The target is a DUF3010 domain-containing protein from Pseudomonadota.

Target sequence: MSKICGIELKGHEAIFTVLENKGDDSFAVKAVDKKKISLKDSENRECIKEFKKEINEFFDTNDVSKIYIKKRNKKGDFAGGADTFKMEAIIQDSDVEDVILISSQAISSYQKKNDADMPSELNKYQHNAYLTAVTGAKK

Starting minibinder sequence: GMSAEERWIELHLLRQNLSDVEGDIASVRRRMRNRGADHEALIAELRRFLRAYRILRRRIARFEQ

Structure prediction before any mutation:
């Protein structure tokens, strides 16, 4: 059964939550060995290649067929760091063809409507990735 | 005038932006510890994120009064 993956890009790390659709518009957290993958040096070609290889291996191992990435601001006082956009682009060019960017507005609206309880399986640092996935999947 | 729902969403957006900026600050500080780091460029980047952090903290504080 194919899975969906929510991703938060924070600093030099991609943070993942993988969910399985239970067939009734509910989702269960899939246990994964790796919850973060780091882009160690975004100015080094070999580090970029290794990051892309690691994310593709992660997606393949976990049967991920659809990716939702929390969108970062490109402009203004709160624009994201360059590494986050490099990771975004590398993931958009991954082996998974179905990659969707989810705005912070959409995530906030989802939280307002759903009073979301966080699955106890998740670390706190995975909460935004989780919210990104459920927001994207409910659209 | 902003409705109660609009105020809630705006505060939550500010908090999401603050979390993003905190991650960027941590990343820049980590990169500054690397050997051969371009400290001038990283200091400029850090100053930008610290400014954003202060703006966000001020705006959030106004909502929480």
């Amino acid at each position: 059964m194919s899975k969906i993956c929510g991703i938060e890009l924070k600093g030099h790390e991609a943070i993942f939550t993988v969910l399985e659709n239970k067939g009734d518009d509910s989702f269960a957290v899939k246990a994964v060995d790796k919850k973060k993958i780091s882009l160690k040096d975004s100015e080094n070609r070999e580090c970029i290649k290794e990051f892309k290889k690691e994310i593709n291996e992660f997606f393949d191992t976990n049967d991920v067929s659809k990716i939702y990435i929390k969108k970062r601001n490109k402009k203004g006082d709160f624009a994201g760091g360059a590494d986050t956009f490099k990771m975004e682009a590398i993931i958009q060019d991954s082996d998974v063809e179905d990659v969707i960017l989810i705005s912070s507005q959409a995530i906030s609206s989802y939280q307002k409507k759903n009073d979301a309880d966080m699955p106890s399986e998740l670390n706190k640092y995975q909460h935004n990735a989780y919210l990104t996935a459920v927001t994207g999947a409910k659209k | 005038g902003m409705s109660a729902e609009e105020r809630w969403i705006e505060l939550h957006l500010l908090r999401q932006n603050l979390s993003d900026v905190e991650g960027d600050i941590a990343s820049v500080r980590r990169r500054m510890r690397n050997r051969g780091a371009d400290h001038e460029a990283l200091i400029a980047e850090l100053r930008r994120f610290l400014r954003a952090y202060r703006i966000l903290r001020r705006r959030i504080a106004r909502f929480e009064q």

All structures and binding effects here are model predictions, and experiments might show something different.

## Mutant 1: F49M

F49, in the binder's second helix, only grazes the target loop at A79, G80 and G81. With F49M, the design ranks about the same as the starting sequence, which remains the current lead. Methionine brushes target G81 alone. Elsewhere, binder S27 and R30 gain hydrogen bonds to target D83 and the K40 backbone, while binder N17 loses its bond to target N73. A long, flexible hydrophobic side chain seems an adequate stand-in for the ring.

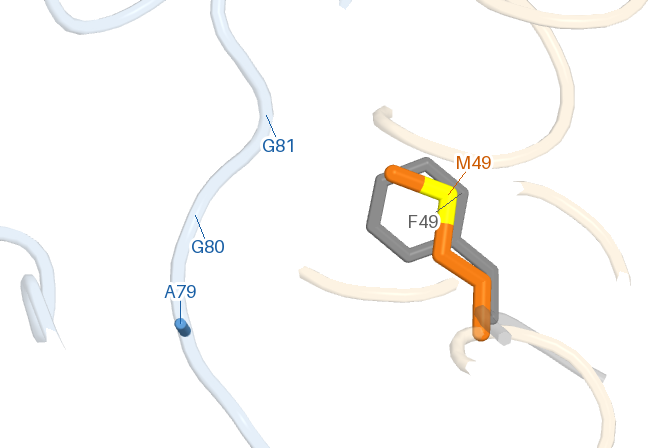
F49M beside target A79, G80 and G81, with the old side chain in gray, the new one in orange and target residues in blue. Each close-up shows one of several predicted models, with close polar atoms joined by dashes; the description keeps to bonds found in a majority of the models.

## Mutant 2: I9Y

In the first helix, binder I9 makes glancing contact with target Q105, S108 and S109. I9Y leaves computed binding essentially unchanged and is not kept. Tyrosine lies against target S108, S109 and K112, and binder Q16 gains a hydrogen bond to the target S104 backbone. However, binder E5 and L13 lose their packing with target K112 and S108, respectively, so the gains and losses may cancel.

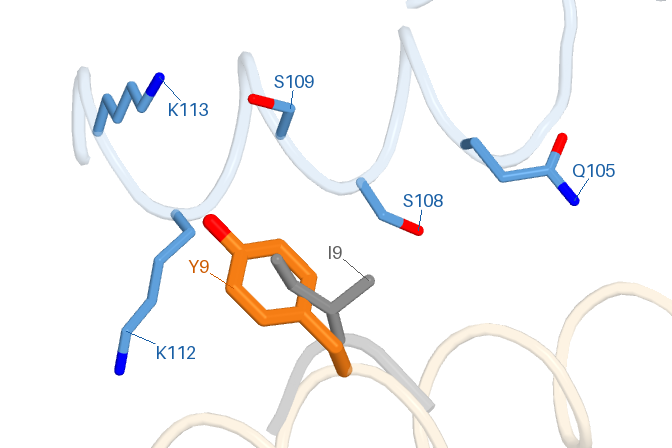
I9Y with target Q105, S108, S109 and K112.

## Mutant 3: W8S

Binder W8, in the first helix, rests against Q111 and K112 of a target helix. The W8S mutant ranks lower. Serine still touches K112 but no longer reaches Q111. The salt bridge from binder R51 to target D77 also disappears, although binder S27 gains a hydrogen bond to target H12. The broad indole ring probably covers surface that serine cannot.

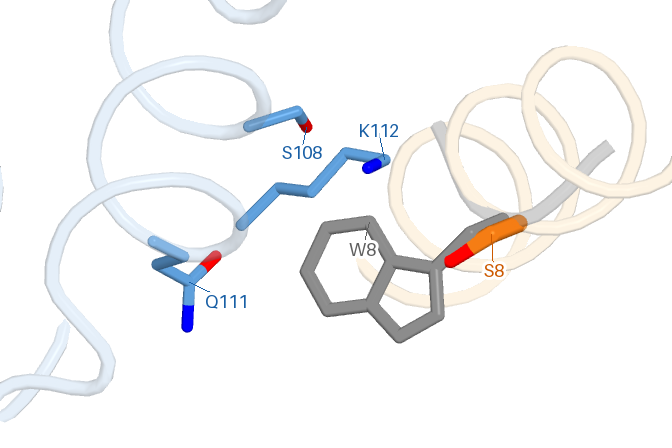
W8S with target S108, Q111 and K112.

## Mutant 4: I9H

I9H replaces the binder isoleucine that skims target Q105, S108 and S109. The ranking hardly moves, and isoleucine stays. Histidine hydrogen-bonds to target S108 and sits against S108 and K112, but binder E5 and L13 lose the same packing as with tyrosine. A ring here appears to redistribute contacts without a net benefit.

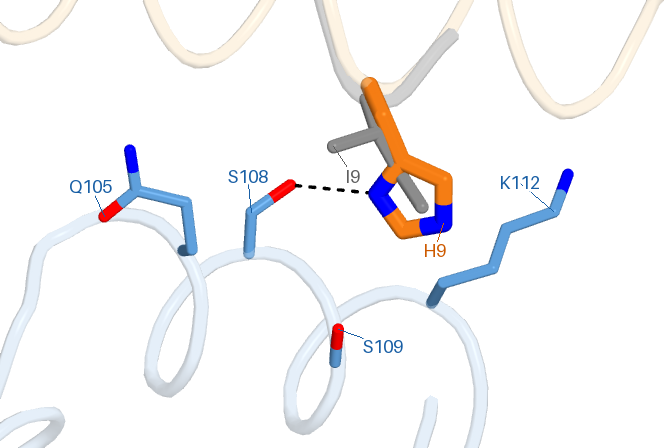
I9H near target Q105, S108, S109 and K112.

## Mutant 5: L56K

L56, in the binder's second helix, leans on the ring of target F78. L56K is strongly disfavored by the calculation. No reliable bound arrangement emerges, so there are no new contacts to inspect. A likely cause is the cost of placing a charged amine in the nonpolar patch that binder A52, I55 and L56 form around F78.

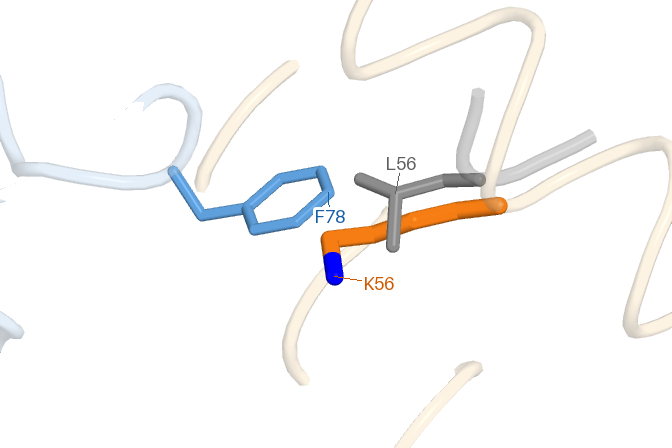
L56K and target F78.

## Mutant 6: A52R

One turn earlier in that helix, the methyl group of binder A52 also meets target F78. Computed binding goes down sharply with A52R, and the binder cannot be placed on the target with confidence. Arginine is presumably too bulky, and perhaps too polar, for a position so close to the ring.

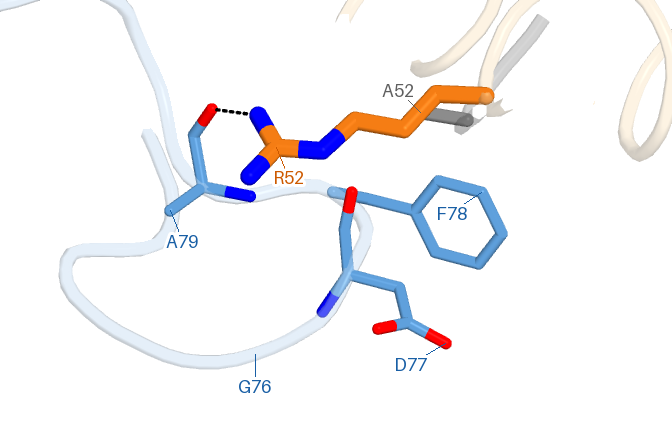
A52R with target G76, D77, F78 and A79.

## Mutant 7: D20P

Binder D20, in the first helix, forms salt bridges with target K70 and R72, but also sits near the negative charge of target E8. D20P ranks level with the current lead and is not adopted. Proline keeps the packing against R72 without the salt bridges. Binder Q16 gains contact with target I107 and a hydrogen bond to the S104 backbone, binder S19 bonds to target E8, and binder N17 lets go of target N73. These gains and relief from E8 repulsion may offset the losses, though proline within a helix is usually a risk.

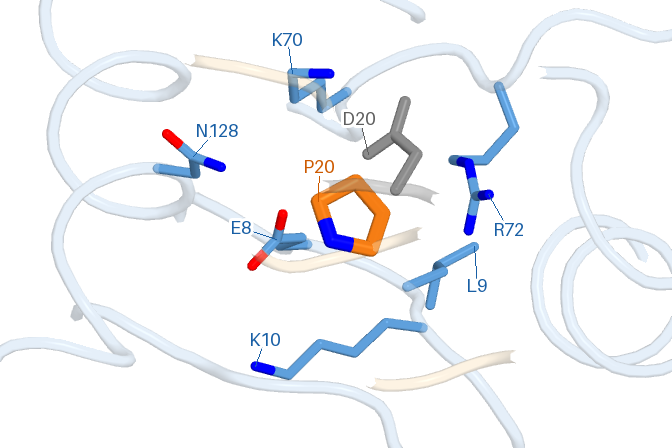
D20P among target E8, K10, K70 and R72.

## Mutant 8: D24L

A turn further on, binder D24 makes a salt bridge with target R72 and a hydrogen bond to the target G81 backbone. The D24L mutant ranks far worse, and the prediction gives no trustworthy complex. Leucine can make neither interaction, which suggests that this carboxylate is an important anchor.

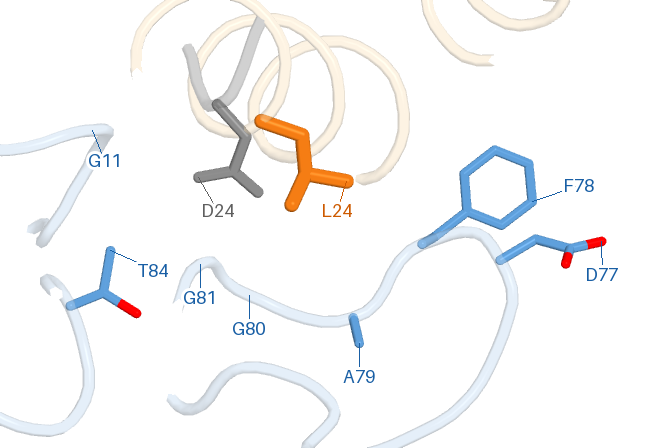
D24L near target G11, F78, A79, G80, G81 and T84.

## Mutant 9: S19D

S19, in the binder's first helix, hydrogen-bonds to target K10. S19D is predicted to have little effect on binding, so serine stays. Aspartate forms a salt bridge with K10 and a hydrogen bond to target N128, but it also approaches target E8. In this patch of mixed charge, repulsion probably cancels the added attraction.

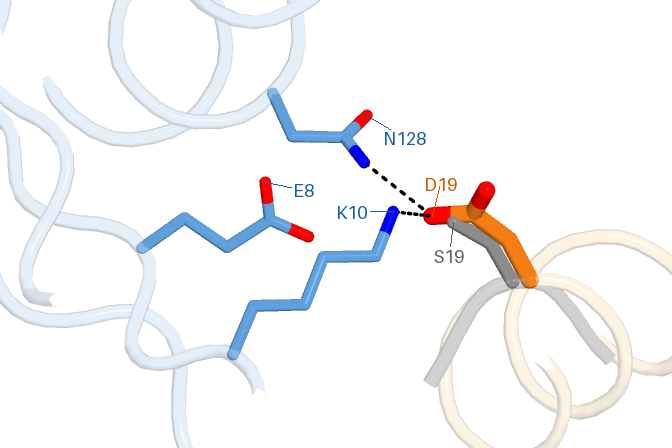
S19D with target E8, K10 and N128.

## Mutant 10: R30Y

Late in the first helix, binder R30 lies against H12 in a target loop. R30Y ranks higher and becomes the current lead. Tyrosine keeps that contact, and binder S27 gains a hydrogen bond to the same histidine. A flat, neutral ring may be a steadier partner for the imidazole than a flexible, charged arginine.

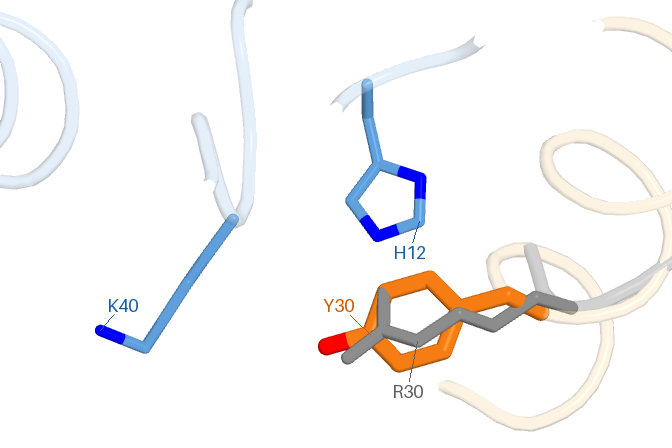
R30Y beside target H12 and K40.

## Mutant 11: F49V

In the current lead, binder F49 sits against target G81. F49V is predicted to impair binding severely. Valine makes no lasting target contact, and hydrogen bonds are lost from binder D24 to the G81 backbone and from binder S27 to target H12, while binder S19 gains one to target N128. Since methionine is tolerated in the starting design, reach may matter more here than aromaticity.

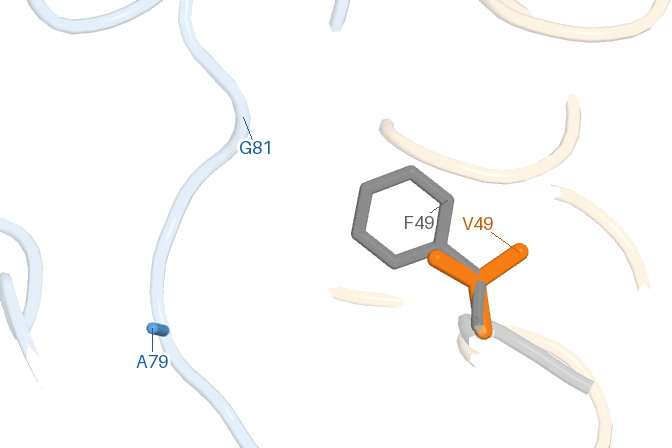
F49V with target A79 and G81.

## Mutant 12: N34L

N34, in the loop between the binder's helices, only brushes target K40. Computed binding goes up with N34L, which joins R30Y in the current lead. Leucine settles against target D41, and binder Y30 now lies along target K40 and hydrogen-bonds to its backbone. The benefit plausibly comes from both the direct contact and a better-seated tyrosine.

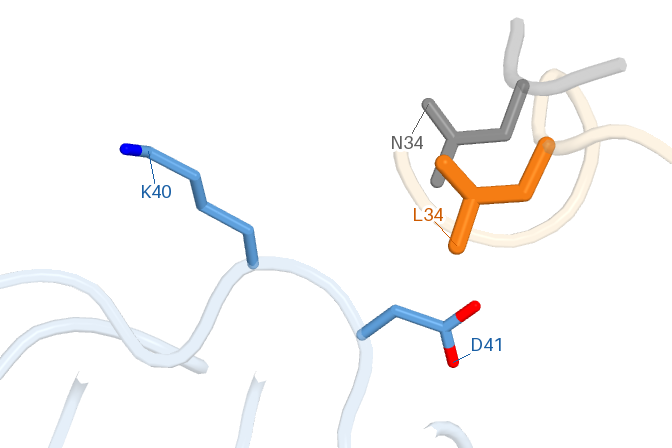
N34L beside target K40 and D41.

## Mutant 13: S3T

Binder S3, in the N-terminal loop, has no persistent contact with the target. The calculation is indifferent to S3T, and the substitution is dropped. Threonine does not engage the target either, as one might expect of a conservative change away from the interface.

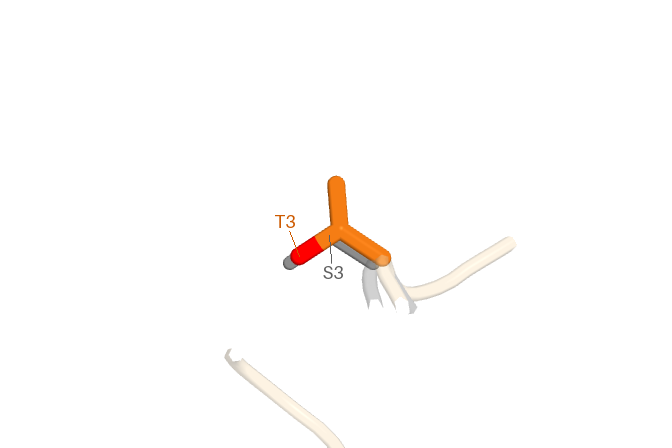
S3T, with no target residue near enough to show.

## Mutant 14: F49G

F49G removes the binder side chain that rests on target G81. This mutant ranks worse than the current lead. Glycine has no stable contact with the target, again suggesting that the position needs a long hydrophobic side chain. The penalty is smaller than for valine, so size alone does not set the order, although the two substitutions are made in different backgrounds.

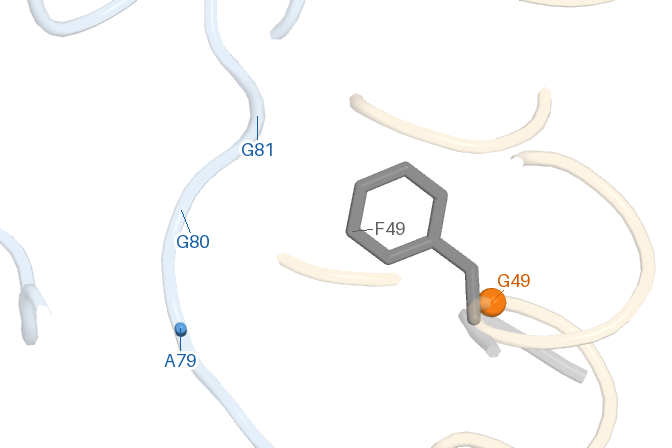
F49G with target A79, G80 and G81.

## Mutant 15: S27D

Binder S27, in the first helix, touches target G11 and hydrogen-bonds to both the backbone and side chain of target H12. With S27D, computed binding holds roughly steady, and serine is retained. Aspartate keeps the G11 contact and the bond to the histidine side chain, but loses the backbone bond. It also presses against target D83, where like charges probably offset the extra packing.

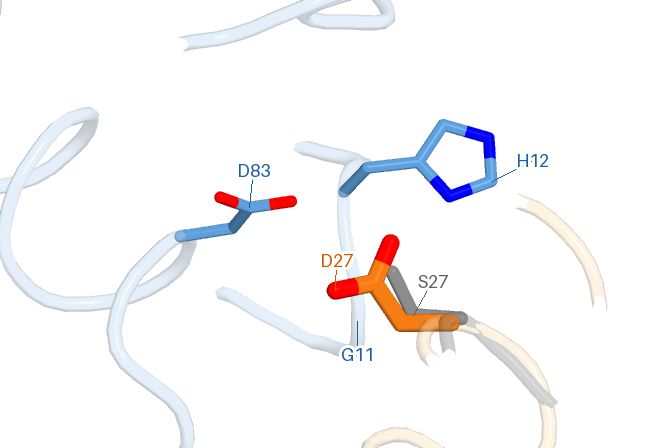
S27D among target G11, H12 and D83.

## Mutant 16: Y30R

Binder Y30 contacts target H12 and K40 and bonds to the K40 backbone. Y30R restores the starting residue, now alongside L34, and is disfavored by the calculation. Arginine keeps those contacts and even adds a hydrogen bond to target H12, but binder S27 loses its bonds to that residue. Together with R30Y, this suggests that tyrosine helps partly by letting S27 engage the histidine.

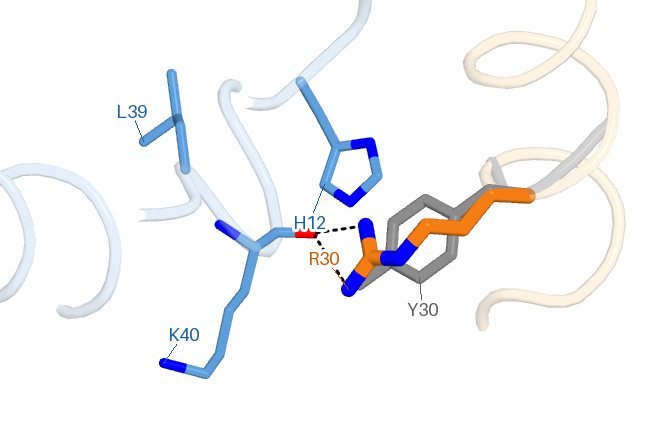
Y30R with target H12, L39 and K40.

## Mutant 17: L34M

In the binder's connecting loop, L34 rests on target D41. L34M ranks neither clearly higher nor lower, so leucine stays. Methionine holds the D41 contact, though binder Y30 loses its packing against target K40. Either nonpolar side chain seems able to serve at this edge of the interface.

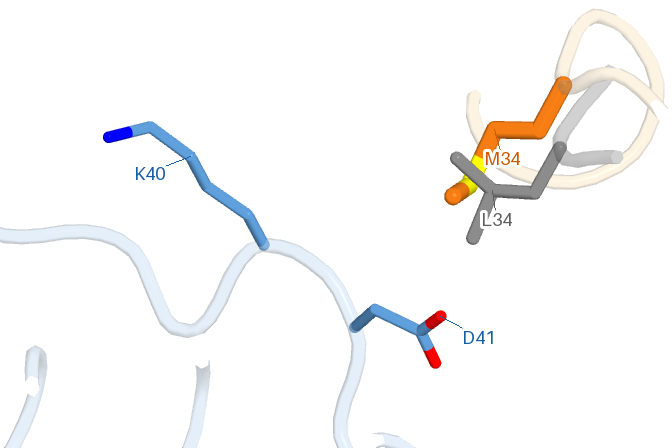
L34M beside target K40 and D41.

## Mutant 18: A52M

A52M puts a longer, uncharged side chain where binder A52 meets target F78. Computed binding goes down. Methionine touches target D77 as well as F78, but binder N17 loses its hydrogen bond to target N73. Taken with the larger penalty for arginine, this suggests that extra bulk disturbs the fit against the target loop even when it adds contact.

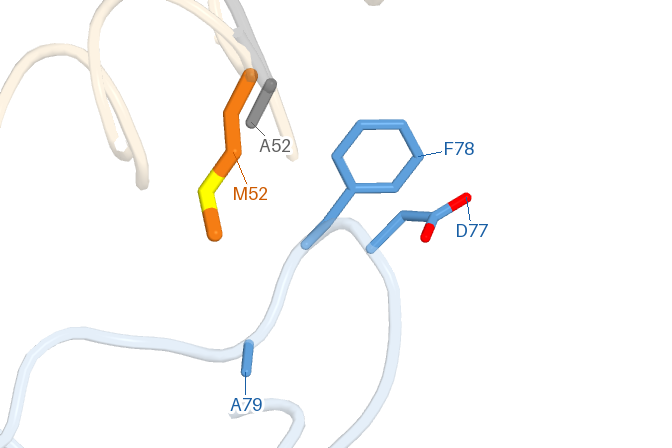
A52M with target D77, F78 and A79.

## Mutant 19: L13V

L13, in the binder's first helix, lies across target S104, Q105 and S108. L13V is predicted to improve binding and is carried forward. Valine's side chain contacts only S104, while its backbone hydrogen-bonds to S108. Binder I9 now fits against target S108 and S109, and binder Q16 bonds to the target S104 backbone. The shorter side chain may let the binder and target helices sit closer together.

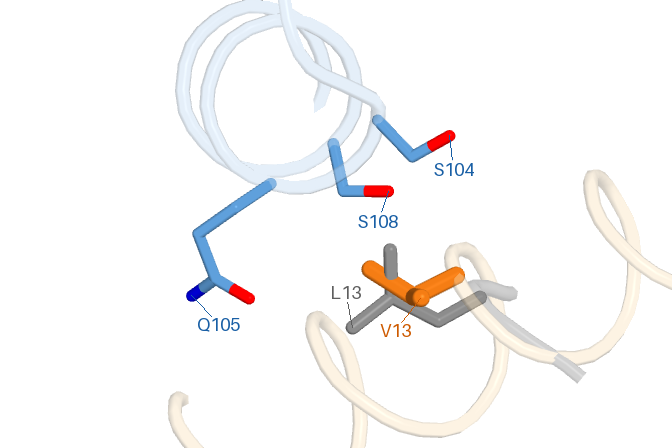
L13V with target S104, Q105 and S108.

## What the predictions favor

The best design overall carries L13V, R30Y and N34L. It ranks far higher than the starting sequence, and its interface is predicted with confidence.

Final sequence: GMSAEERWIELHVLRQNLSDVEGDIASVRYRMRLRGADHEALIAELRRFLRAYRILRRRIARFEQ

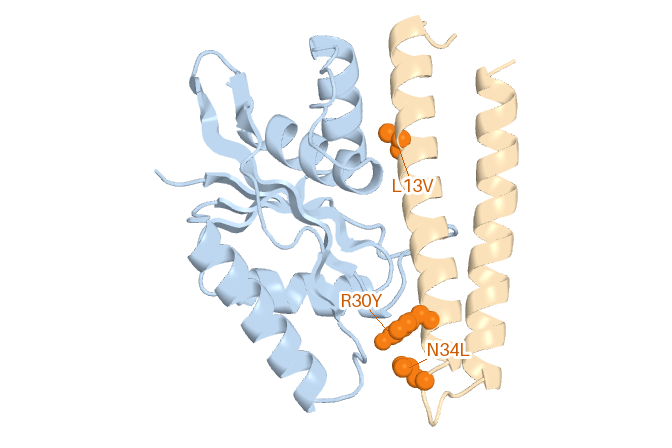
The final complex, with the target in pale blue, the binder in pale orange and the side chains changed by L13V, R30Y and N34L as orange spheres.

The most sensitive binder positions face target R72 and the loop from F78 to G81. Around F78, the predictions favor a nonpolar patch with a small alanine at binder position 52 and leucine at 56. Beside G81, they favor a long hydrophobic residue at 49, either phenylalanine or methionine, and an aspartate at 24 that links R72 to the loop backbone.

Along the target helix from S104 to K112, the calculation prefers tryptophan to serine at binder position 8, but compact valine to leucine at 13. At the other end, near target H12, K40 and D41, it favors tyrosine at 30 and leucine or methionine at 34. Binder Q16, N17, R48 and R51 add polar contacts in the final model, though no substitution tests their importance. Positions 3, 9, 19, 20 and 27 tolerate the substitutions tried.

The predictions argue against a positive charge at binder position 52 or 56, extra bulk at 52, a short side chain at 8 or 49, and a hydrophobic replacement for D24. New acidic residues near target E8 or D83 bring no computed gain. Across the series, the favored side chains are those that fit their own site while helping neighboring binder residues reach the target.